Reshaping a nanobody against a MerR family regulator

The surface this nanobody covers has two parts: a loop near the target's N-terminus, where a leucine and a proline sit among polar side chains, and a neighbouring stretch of helices that mixes greasy residues with glutamine and glutamate. The target is a MerR family transcriptional regulator from Bacteroidota, possibly one domain of the full protein. Every structure and outcome here is computed, and nothing has been measured in the lab.

The target sequence: MMKEDNPLTKLYYAISEVADMLHIAPSVIRYWETEFTQIHPAKNSKGERKFTAKDIEILQQIHYLVKDKGFTIEGARKELDAQKQEKKEDQQLLVKLRELRKKITQFKEQLS

The starting nanobody: EVQLVESGGGLVQAGGSLRLSCVASGIFYISVWMAWYRQPPGNERDWVATILGDSTKYADSVKGRFTVSRDNAKNTLYLQMNSLEPEDTATYYCWDQLRKIWGQGTLVTVSS

Folding the sequences together gives this model.
Amino acid sequence: MMKEDNPLTKLYYAISEVADMLHIAPSVIRYWETEFTQIHPAKNSKGERKFTAKDIEILQQIHYLVKDKGFTIEGARKELDAQKQEKKEDQQLLVKLRELRKKITQFKEQLS
Amino acid sequence: EVQLVESGGGLVQAGGSLRLSCVASGIFYISVWMAWYRQPPGNERDWVATILGDSTKYADSVKGRFTVSRDNAKNTLYLQMNSLEPEDTATYYCWDQLRKIWGQGTLVTVSS
């Protein structure tokens, strides 16, 4: 059974498209790119920025923190860094739990 | 962590209307890029509608009958479903395209 396509699903979006989505000027996006290391869109052969869905999600987070919650740029940067570290720690915990499971299985085999 | 919770499903007679809601919990905003999908009994999930910024698109089977909208102040995505038909019977899911997360679903049953 074939799924009907979602016609708005592109791999890359131009800066003007992202600016329209977020209701901000392209210059604001360029400024945030300089202030947030999490934003590093690829560029095409003409040097034009190409934004992925992940880039857009990060930009929307920044927009929310700065425009809606009133964070300073530094405060928003710290918040994004804290969220990234939390995800990294969660992934590391999952790896450790998987390794513990293997050790428990090996120990059970030794007892038998 | 972000969770999506759909509501507003239920039993309705053919020709009737329902409005579905999708609320993002654990975050402060609905993504700029959201969609609705539905899964009829015994079938795969089918795309229904997408909203990206102010742009909307609909599957042909629902065009003119369904309207997707967003209320950012309420952090809520809506699907207004009019002129419902028995073929619209399905579990309806909201989808966050940026975060790649599904809601848990709300069942809509349209009786003849």
């Amino acid at each position: 059974m074939m799924k009907e396509d979602n016609p708005l699903t592109k791999l890359y979006y131009a800066i003007s498209e992202v600016a329209d989505m977020l209701h901000i000027a392209p210059s604001v996006i360029r400024y945030w790119e300089t202030e947030f290391t999490q934003i590093h869109p690829a560029k095409n052969s003409k040097g034009e920025r190409k934004f992925t869905a992940k880039d857009i999600e990060i930009l929307q987070q920044i927009h929310y923190l700065v425009k809606d919650k009133g964070f300073t740029i530094e405060g928003a940067r710290k918040e994004l860094d804290a969220q990234k570290q939390e995800k990294k720690e969660d992934q590391q915990l999952l790896v450790k739990l998987r390794e513990l499971r293997k050790k428990i299985t090996q120990f059970k085999e030794q007892l038998s | 962590e972000v969770q999506l919770v759909e509501s507003g499903g239920g039993l309705v007679q053919a020709g009737g209307s329902l409005r579905l809601s999708c609320v993002a919990s654990g975050i402060f905003y609905i993504s700029v890029w959201m969609a609705w999908y539905r899964q009829p009994p015994g079938n795969e999930r089918d795309w229904v509608a997408t909203i990206l910024g102010d742009s909307t698109k609909y599957a042909d089977s629902v065009k003119g009958r369904f309207t997707v909208s967003r209320d950012n102040a309420k952090n809520t995505l809506y699907l207004q479903m009019n002129s419902l038909e028995p073929e619209d019977t399905a579990t309806y899911y909201c989808w966050d395209q940026l975060r790649k997360i599904w809601g848990q679903g709300t069942l809509v049953t349209v009786s003849s």

Residues are numbered sequentially along each chain, without an antibody numbering scheme. At the start, the binder's CDR1 lies across the target's Met21, Gln60 and Tyr64 and reaches Leu8. CDR2 and nearby framework residues cover the target loop from Glu4 to Leu8, while Leu98 in CDR3 rests against the target's Ala53, Ile56 and Glu57. Each variant is made from the working design, the best so far, and compared with it.

What happens with phenylalanine in place of the binder's Trp33? The variant comes out ahead in the prediction. In CDR1, the tryptophan touches the target's Leu8, Thr9 and Tyr13, whereas phenylalanine touches only Leu8, and the binder's Leu52 also loses contact with Tyr13. A smaller, wholly nonpolar ring may sit more comfortably beside the leucine, though the contacts alone do not explain the gain. Phe33 joins the working design.

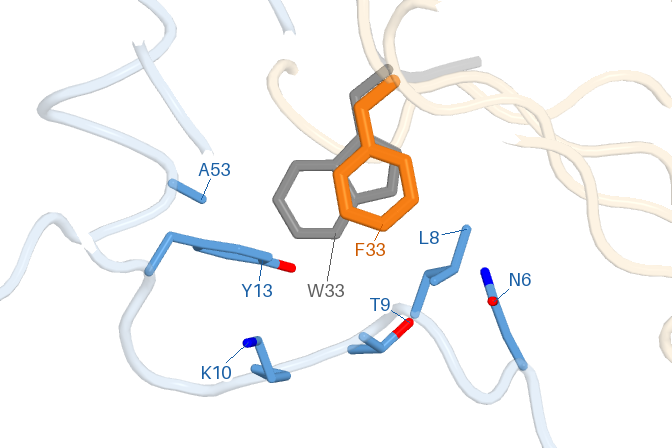
Phenylalanine in place of Trp33 near the target's Leu8, Thr9 and Tyr13, with the old side chain gray, the new one orange and target residues blue. Dashes in these pictures mark polar contacts in a single prediction; the text follows the consensus of the predictions, so the two can differ.

How about tyrosine in place of both Phe33 and Leu98? This pair falls far behind, and the prediction cannot place the binder reliably. Phe33 had rested on the target's Leu8, and Leu98 on Ala53, Ile56 and Glu57. Both sites gain a hydroxyl and position 98 gains a bulky ring, so either could be at fault.

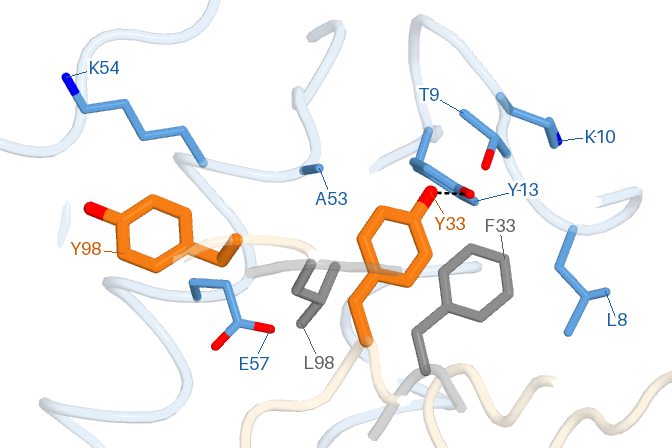
Tyrosine in place of Phe33 and Leu98, with the target's Leu8, Tyr13, Ala53 and Glu57.

What about tryptophan in place of Phe33, with serine in place of Arg99 in CDR3? The result is far behind in the prediction, with no dependable binding arrangement. Restoring tryptophan makes this the starting nanobody with only Ser99 added, which points to the loss of arginine. Yet Arg99 only grazes the target's Glu57 in the working design. Its positive charge may matter more than that light contact suggests.

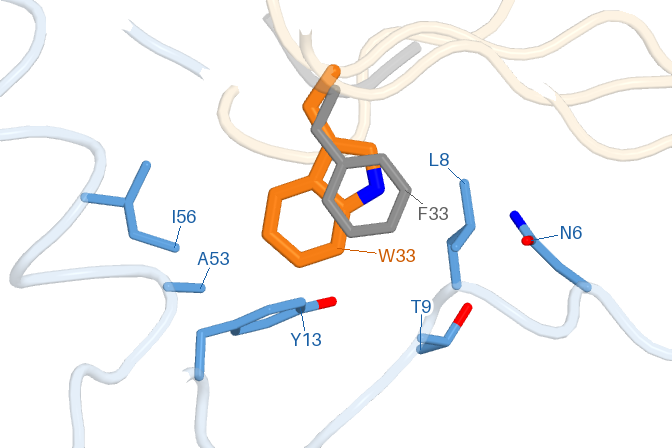
Tryptophan in place of Phe33, beside the target's Leu8, Thr9 and Tyr13.

How does CDR1 take tryptophan in place of Tyr29 and isoleucine in place of Val32? It comes out behind in the prediction. Tryptophan meets the same target residues as tyrosine, Gln60, Gln61 and Tyr64. Isoleucine keeps the contact and backbone hydrogen bond with Gln60 and also reaches Met21, while the binder's Phe33 picks up Thr9. Nothing here explains the setback, and both changes are dropped.

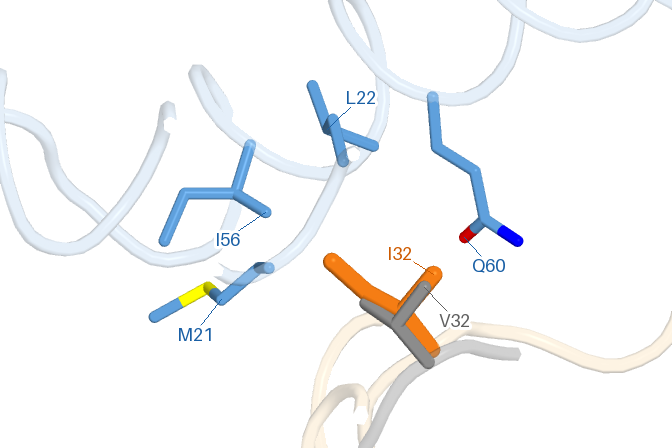
Isoleucine in place of Val32, near the target's Met21, Leu22 and Gln60.

Next, what follows from valine in place of Phe28 and aspartate in place of Thr50? The variant lands far behind, without a trustworthy predicted complex. Phe28 in CDR1 had leaned on the target's Tyr64, and Thr50 in CDR2 had hydrogen bonded to Asn6 while touching Leu8. A charge beside that leucine could be costly, but the lost aromatic ring cannot be ruled out.

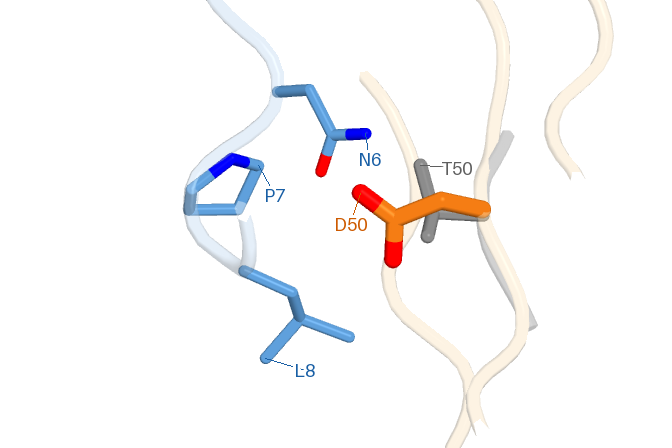
Aspartate in place of Thr50, laid onto the earlier design's pose beside the target's Asn6, Pro7 and Leu8.

What of serine in place of Tyr29 and tyrosine in place of Gly53 in CDR2? The prediction puts them far behind. Serine stays against the target's Tyr64 and makes a backbone hydrogen bond to Gln61, but gives up Gln60. The new tyrosine presses on Met21, which glycine had hardly reached. The binder's Ile27 gains the target's Gln61, Leu65 and Glu79, while Phe33, Thr50 and Leu52 all lose Leu8. The new contacts seem a poor trade for the hold on that leucine.

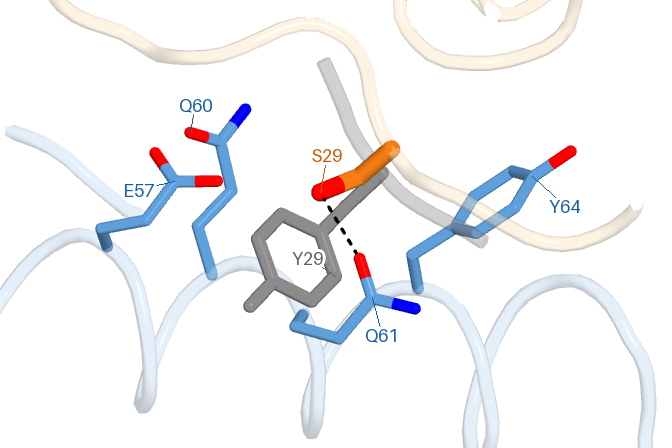
Serine in place of Tyr29, with the old binder laid onto the new pose near the target's Gln60, Gln61 and Tyr64.

What does isoleucine in place of Val32 do alongside glutamate in place of Gln97? This combination comes out ahead in the prediction. Isoleucine again adds the target's Met21 while keeping Gln60. In CDR3, glutamine had only brushed Asn6 and Thr9, but glutamate settles against Thr9 and hydrogen bonds to it, and the binder's Arg99 now lies against Glu57. A longer nonpolar side chain suits methionine, and a carboxylate is a good partner for threonine. Neither change can take the credit alone, and both are carried forward.

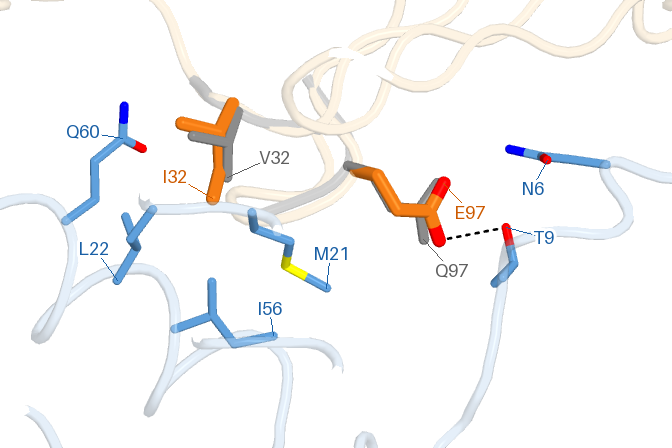
Isoleucine in place of Val32 and glutamate in place of Gln97, with the target's Thr9, Met21 and Gln60.

And histidine in place of Phe33, with glutamate in place of Gly53? These come out far behind, and the binder's predicted placement becomes uncertain. In the working design, Phe33 now touches the target's Leu8 and Tyr13, and Gly53 sits at the edge of Met21. Both changes bring polar groups toward largely nonpolar partners, a plausible mismatch at either site.

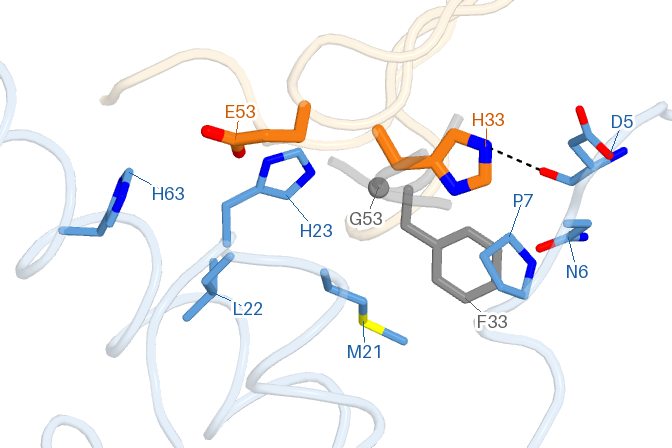
Histidine in place of Phe33 and glutamate in place of Gly53, with the target's Asn6, Met21 and His23.

Where do proline in place of Phe28 and serine in place of Gly53 leave things? They move the design ahead in the prediction. Proline keeps the contact with the target's Tyr64. Serine fits against Met21 and hydrogen bonds to its backbone and to His23, where glycine offered almost nothing, although the binder's Thr50 lets go of Leu8. A small hydroxyl seems well matched to this spot, and proline may stiffen CDR1, but their contributions are not separated. Both enter the working design.

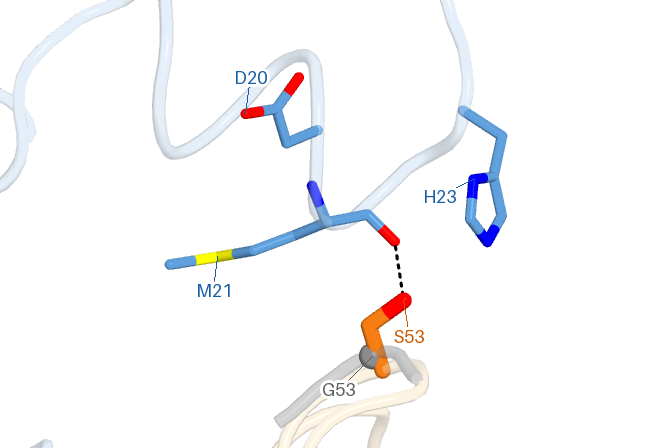
Serine in place of Gly53, beside the target's Asp20, Met21 and His23.

What is the effect of glutamine in place of Ile32 and isoleucine in place of Phe33? The pair ends up far behind, with no convincing predicted complex. Ile32 had been touching the target's Met21, Leu22 and Gln60, and Phe33 its Leu8 and Tyr13. One change puts an amide against greasy residues and the other swaps a flat ring for a branched chain. Either might spoil the fit.

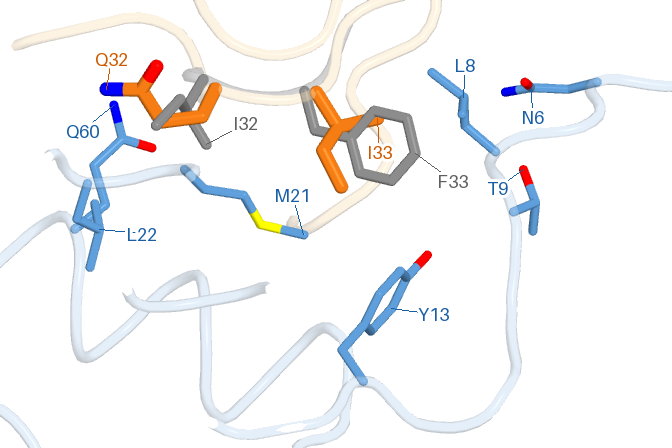
Glutamine in place of Ile32 and isoleucine in place of Phe33, laid onto the earlier design's pose near the target's Leu8, Tyr13, Met21 and Leu22.

How does tyrosine in place of Phe33 fare by itself? It comes out behind in the prediction. Tyrosine keeps the target's Leu8 and hydrogen bonds to Asn6 and the backbone of Leu8 and Thr9. However, it no longer touches Tyr13, and the binder's Glu97 loses its hold on Thr9. The hydroxyl appears to displace a useful interaction, so new hydrogen bonds need not mean a better design. This milder setback also casts suspicion on Tyr98 in the earlier pair, though the background has since changed.

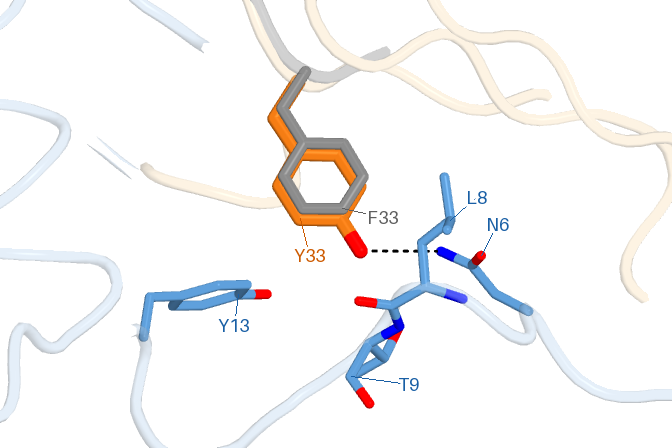
Tyrosine in place of Phe33, with the target's Asn6, Leu8, Thr9 and Tyr13.

What comes of histidine in place of Ser31 and serine in place of Glu97? The prediction leaves this variant far behind and cannot settle on how it binds. Ser31 in CDR1 had only skimmed the target's Gln60, while Glu97 hydrogen bonded to Thr9. Serine is probably too short to keep that bond, and histidine may crowd its new site.

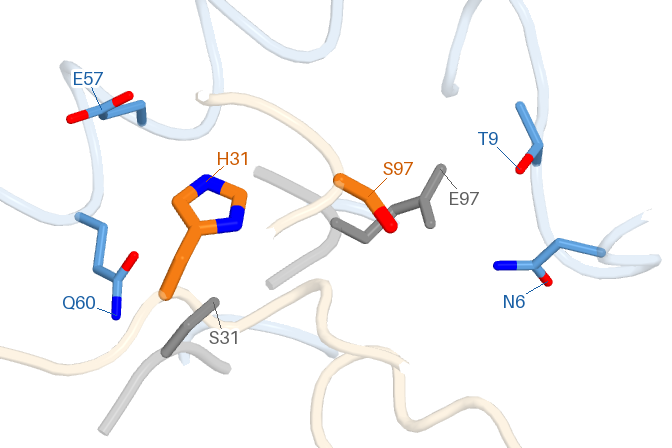
Serine in place of Glu97 and histidine in place of Ser31, near the target's Thr9 and Gln60.

What about glycine in place of Ala59, in CDR2? It comes out about level in the prediction. Both residues make only glancing contact with the target's Glu4, so the methyl group seems to contribute little. The working design keeps alanine.

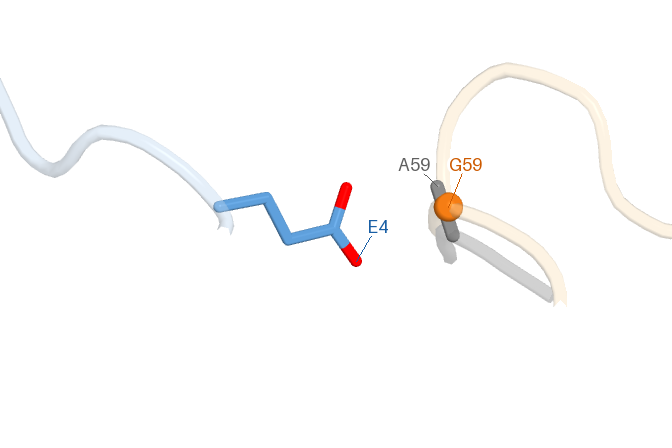
Glycine in place of Ala59, beside the target's Glu4.

How do serine in place of Tyr29 and tryptophan in place of Phe33 do together? They trail far behind, and the predicted complex is unreliable. The changes remove a ring that spans the target's Gln60, Gln61 and Tyr64 and enlarge the one against Leu8 and Tyr13. Both have appeared in other designs that fared poorly by comparison, so they may share the blame.

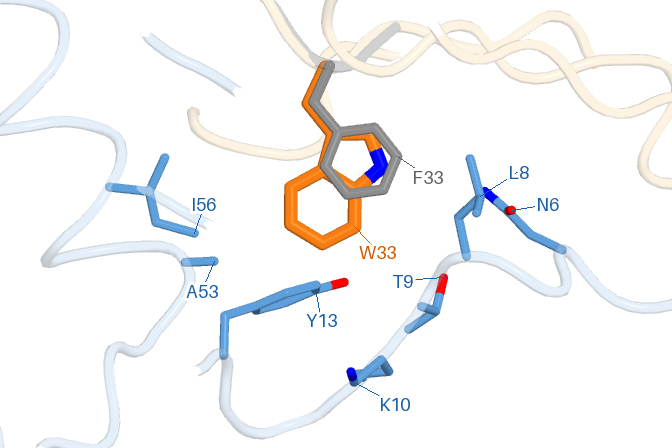
Tryptophan in place of Phe33, among the target's Leu8, Thr9 and Tyr13.

What happens in CDR2 with isoleucine in place of Ser53 and tyrosine in place of Asp54? The variant comes out far behind in the prediction. Serine had hydrogen bonded to the target's Met21 backbone and His23, and aspartate to His23. Their replacements simply lie against Leu22 and His23, respectively. The binder's Phe33 gains Met21 and Thr50 regains Leu8, but that apparently does not make up for the lost polar interactions.

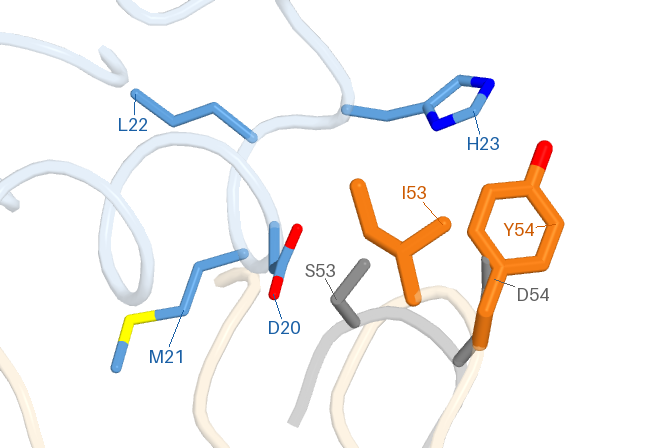
Isoleucine in place of Ser53 and tyrosine in place of Asp54, with the target's Met21, Leu22 and His23.

And arginine in place of Pro28, with tyrosine in place of Arg99? This pair drops far behind, with no credible placement in the prediction. Pro28 had rested on the target's Tyr64, and Arg99 by now forms a salt bridge with Glu57, which tyrosine cannot replace. That fits the earlier result with Ser99, although a long charged side chain at position 28 may hurt too.

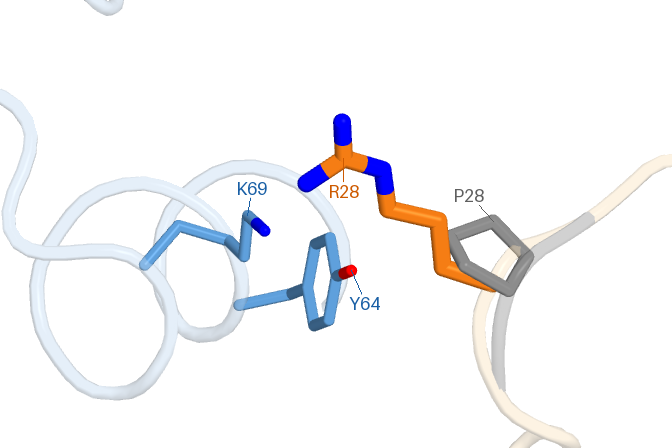
Arginine in place of Pro28, laid onto the earlier design's pose near the target's Tyr64 and Lys69.

What does arginine in place of Leu98 do alone? It comes out far behind in the prediction. The binder adopts a different pose, in which arginine touches the target's Gln83 and forms a salt bridge with Glu86, away from leucine's partners Ala53, Ile56 and Glu57. Despite the nearby glutamate, the original site seems to favor a compact nonpolar residue.

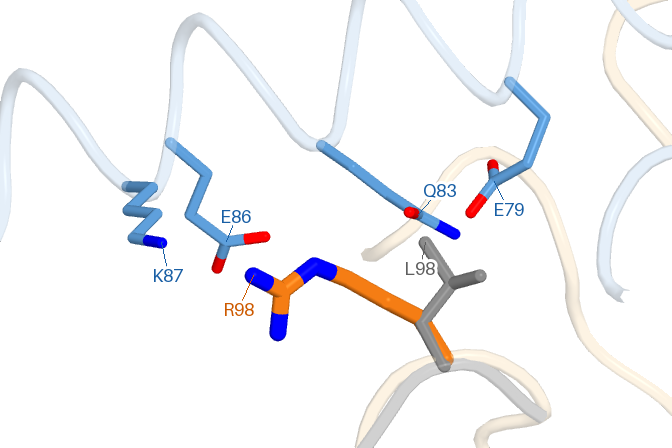
Arginine in place of Leu98, with the old binder laid onto the new pose near the target's Gln83 and Glu86.

How about methionine in place of Tyr29 and alanine in place of Glu97? The prediction places this variant behind. Methionine keeps the target's Tyr64 but loses Gln60 and Gln61, and alanine gives up Thr9, only brushing Ala53. The binder's Ser53 also loses its hydrogen bond to His23, while Thr50 regains Leu8. Any of these losses could account for the result, and neither change is kept.

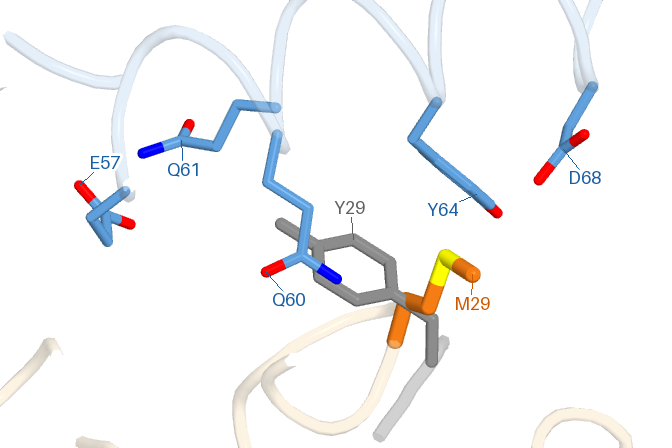
Methionine in place of Tyr29, near the target's Gln60, Gln61 and Tyr64.

The best design overall carries Pro28, Ile32, Phe33, Ser53 and Glu97. It comes out far ahead of the starting nanobody in the prediction, with a confidently modelled interface.

Its sequence: EVQLVESGGGLVQAGGSLRLSCVASGIPYISIFMAWYRQPPGNERDWVATILSDSTKYADSVKGRFTVSRDNAKNTLYLQMNSLEPEDTATYYCWDELRKIWGQGTLVTVSS

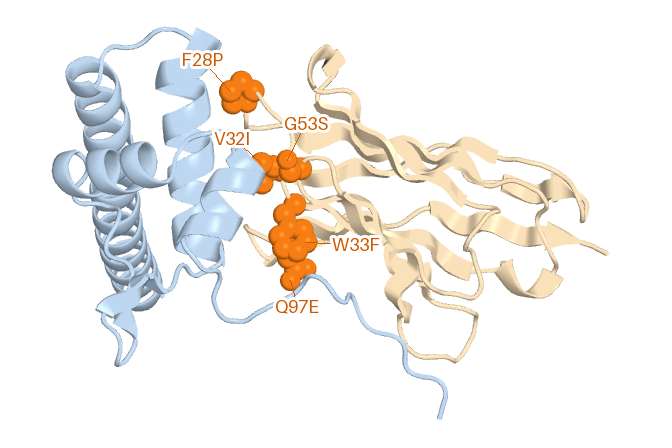
The whole final complex, with the target pale blue, the binder pale orange and the side chains that differ from the start as orange spheres.

For this target, the predictions favor nonpolar contacts flanked by well-placed polar ones. On the binder, that means phenylalanine at 33 against the target's Leu8 and Tyr13, isoleucine at 32 against Met21 and Leu22, and leucine at 98 against Ala53 and Ile56. Tyr29 and Pro28 cover the target's Tyr64, and the CDR1 backbone hydrogen bonds to Gln60. The binder's Trp47, Leu52 and Lys57 help cover the N-terminal loop, though they were never varied.

The favored polar partners are a small hydroxyl at binder position 53 and aspartate at 54 for the target's His23, threonine at 50 for Asn6, glutamate at 97 for Thr9, and arginine at 99 for Glu57. Many of these preferences rest on paired changes and remain inferences. The predictions argue most directly against tryptophan or tyrosine at 33, arginine at 98 and serine at 99. More tentatively, they discourage replacing Tyr29, putting larger side chains at 53, and gaining new contacts at the expense of the hold on the target's Leu8 and Thr9.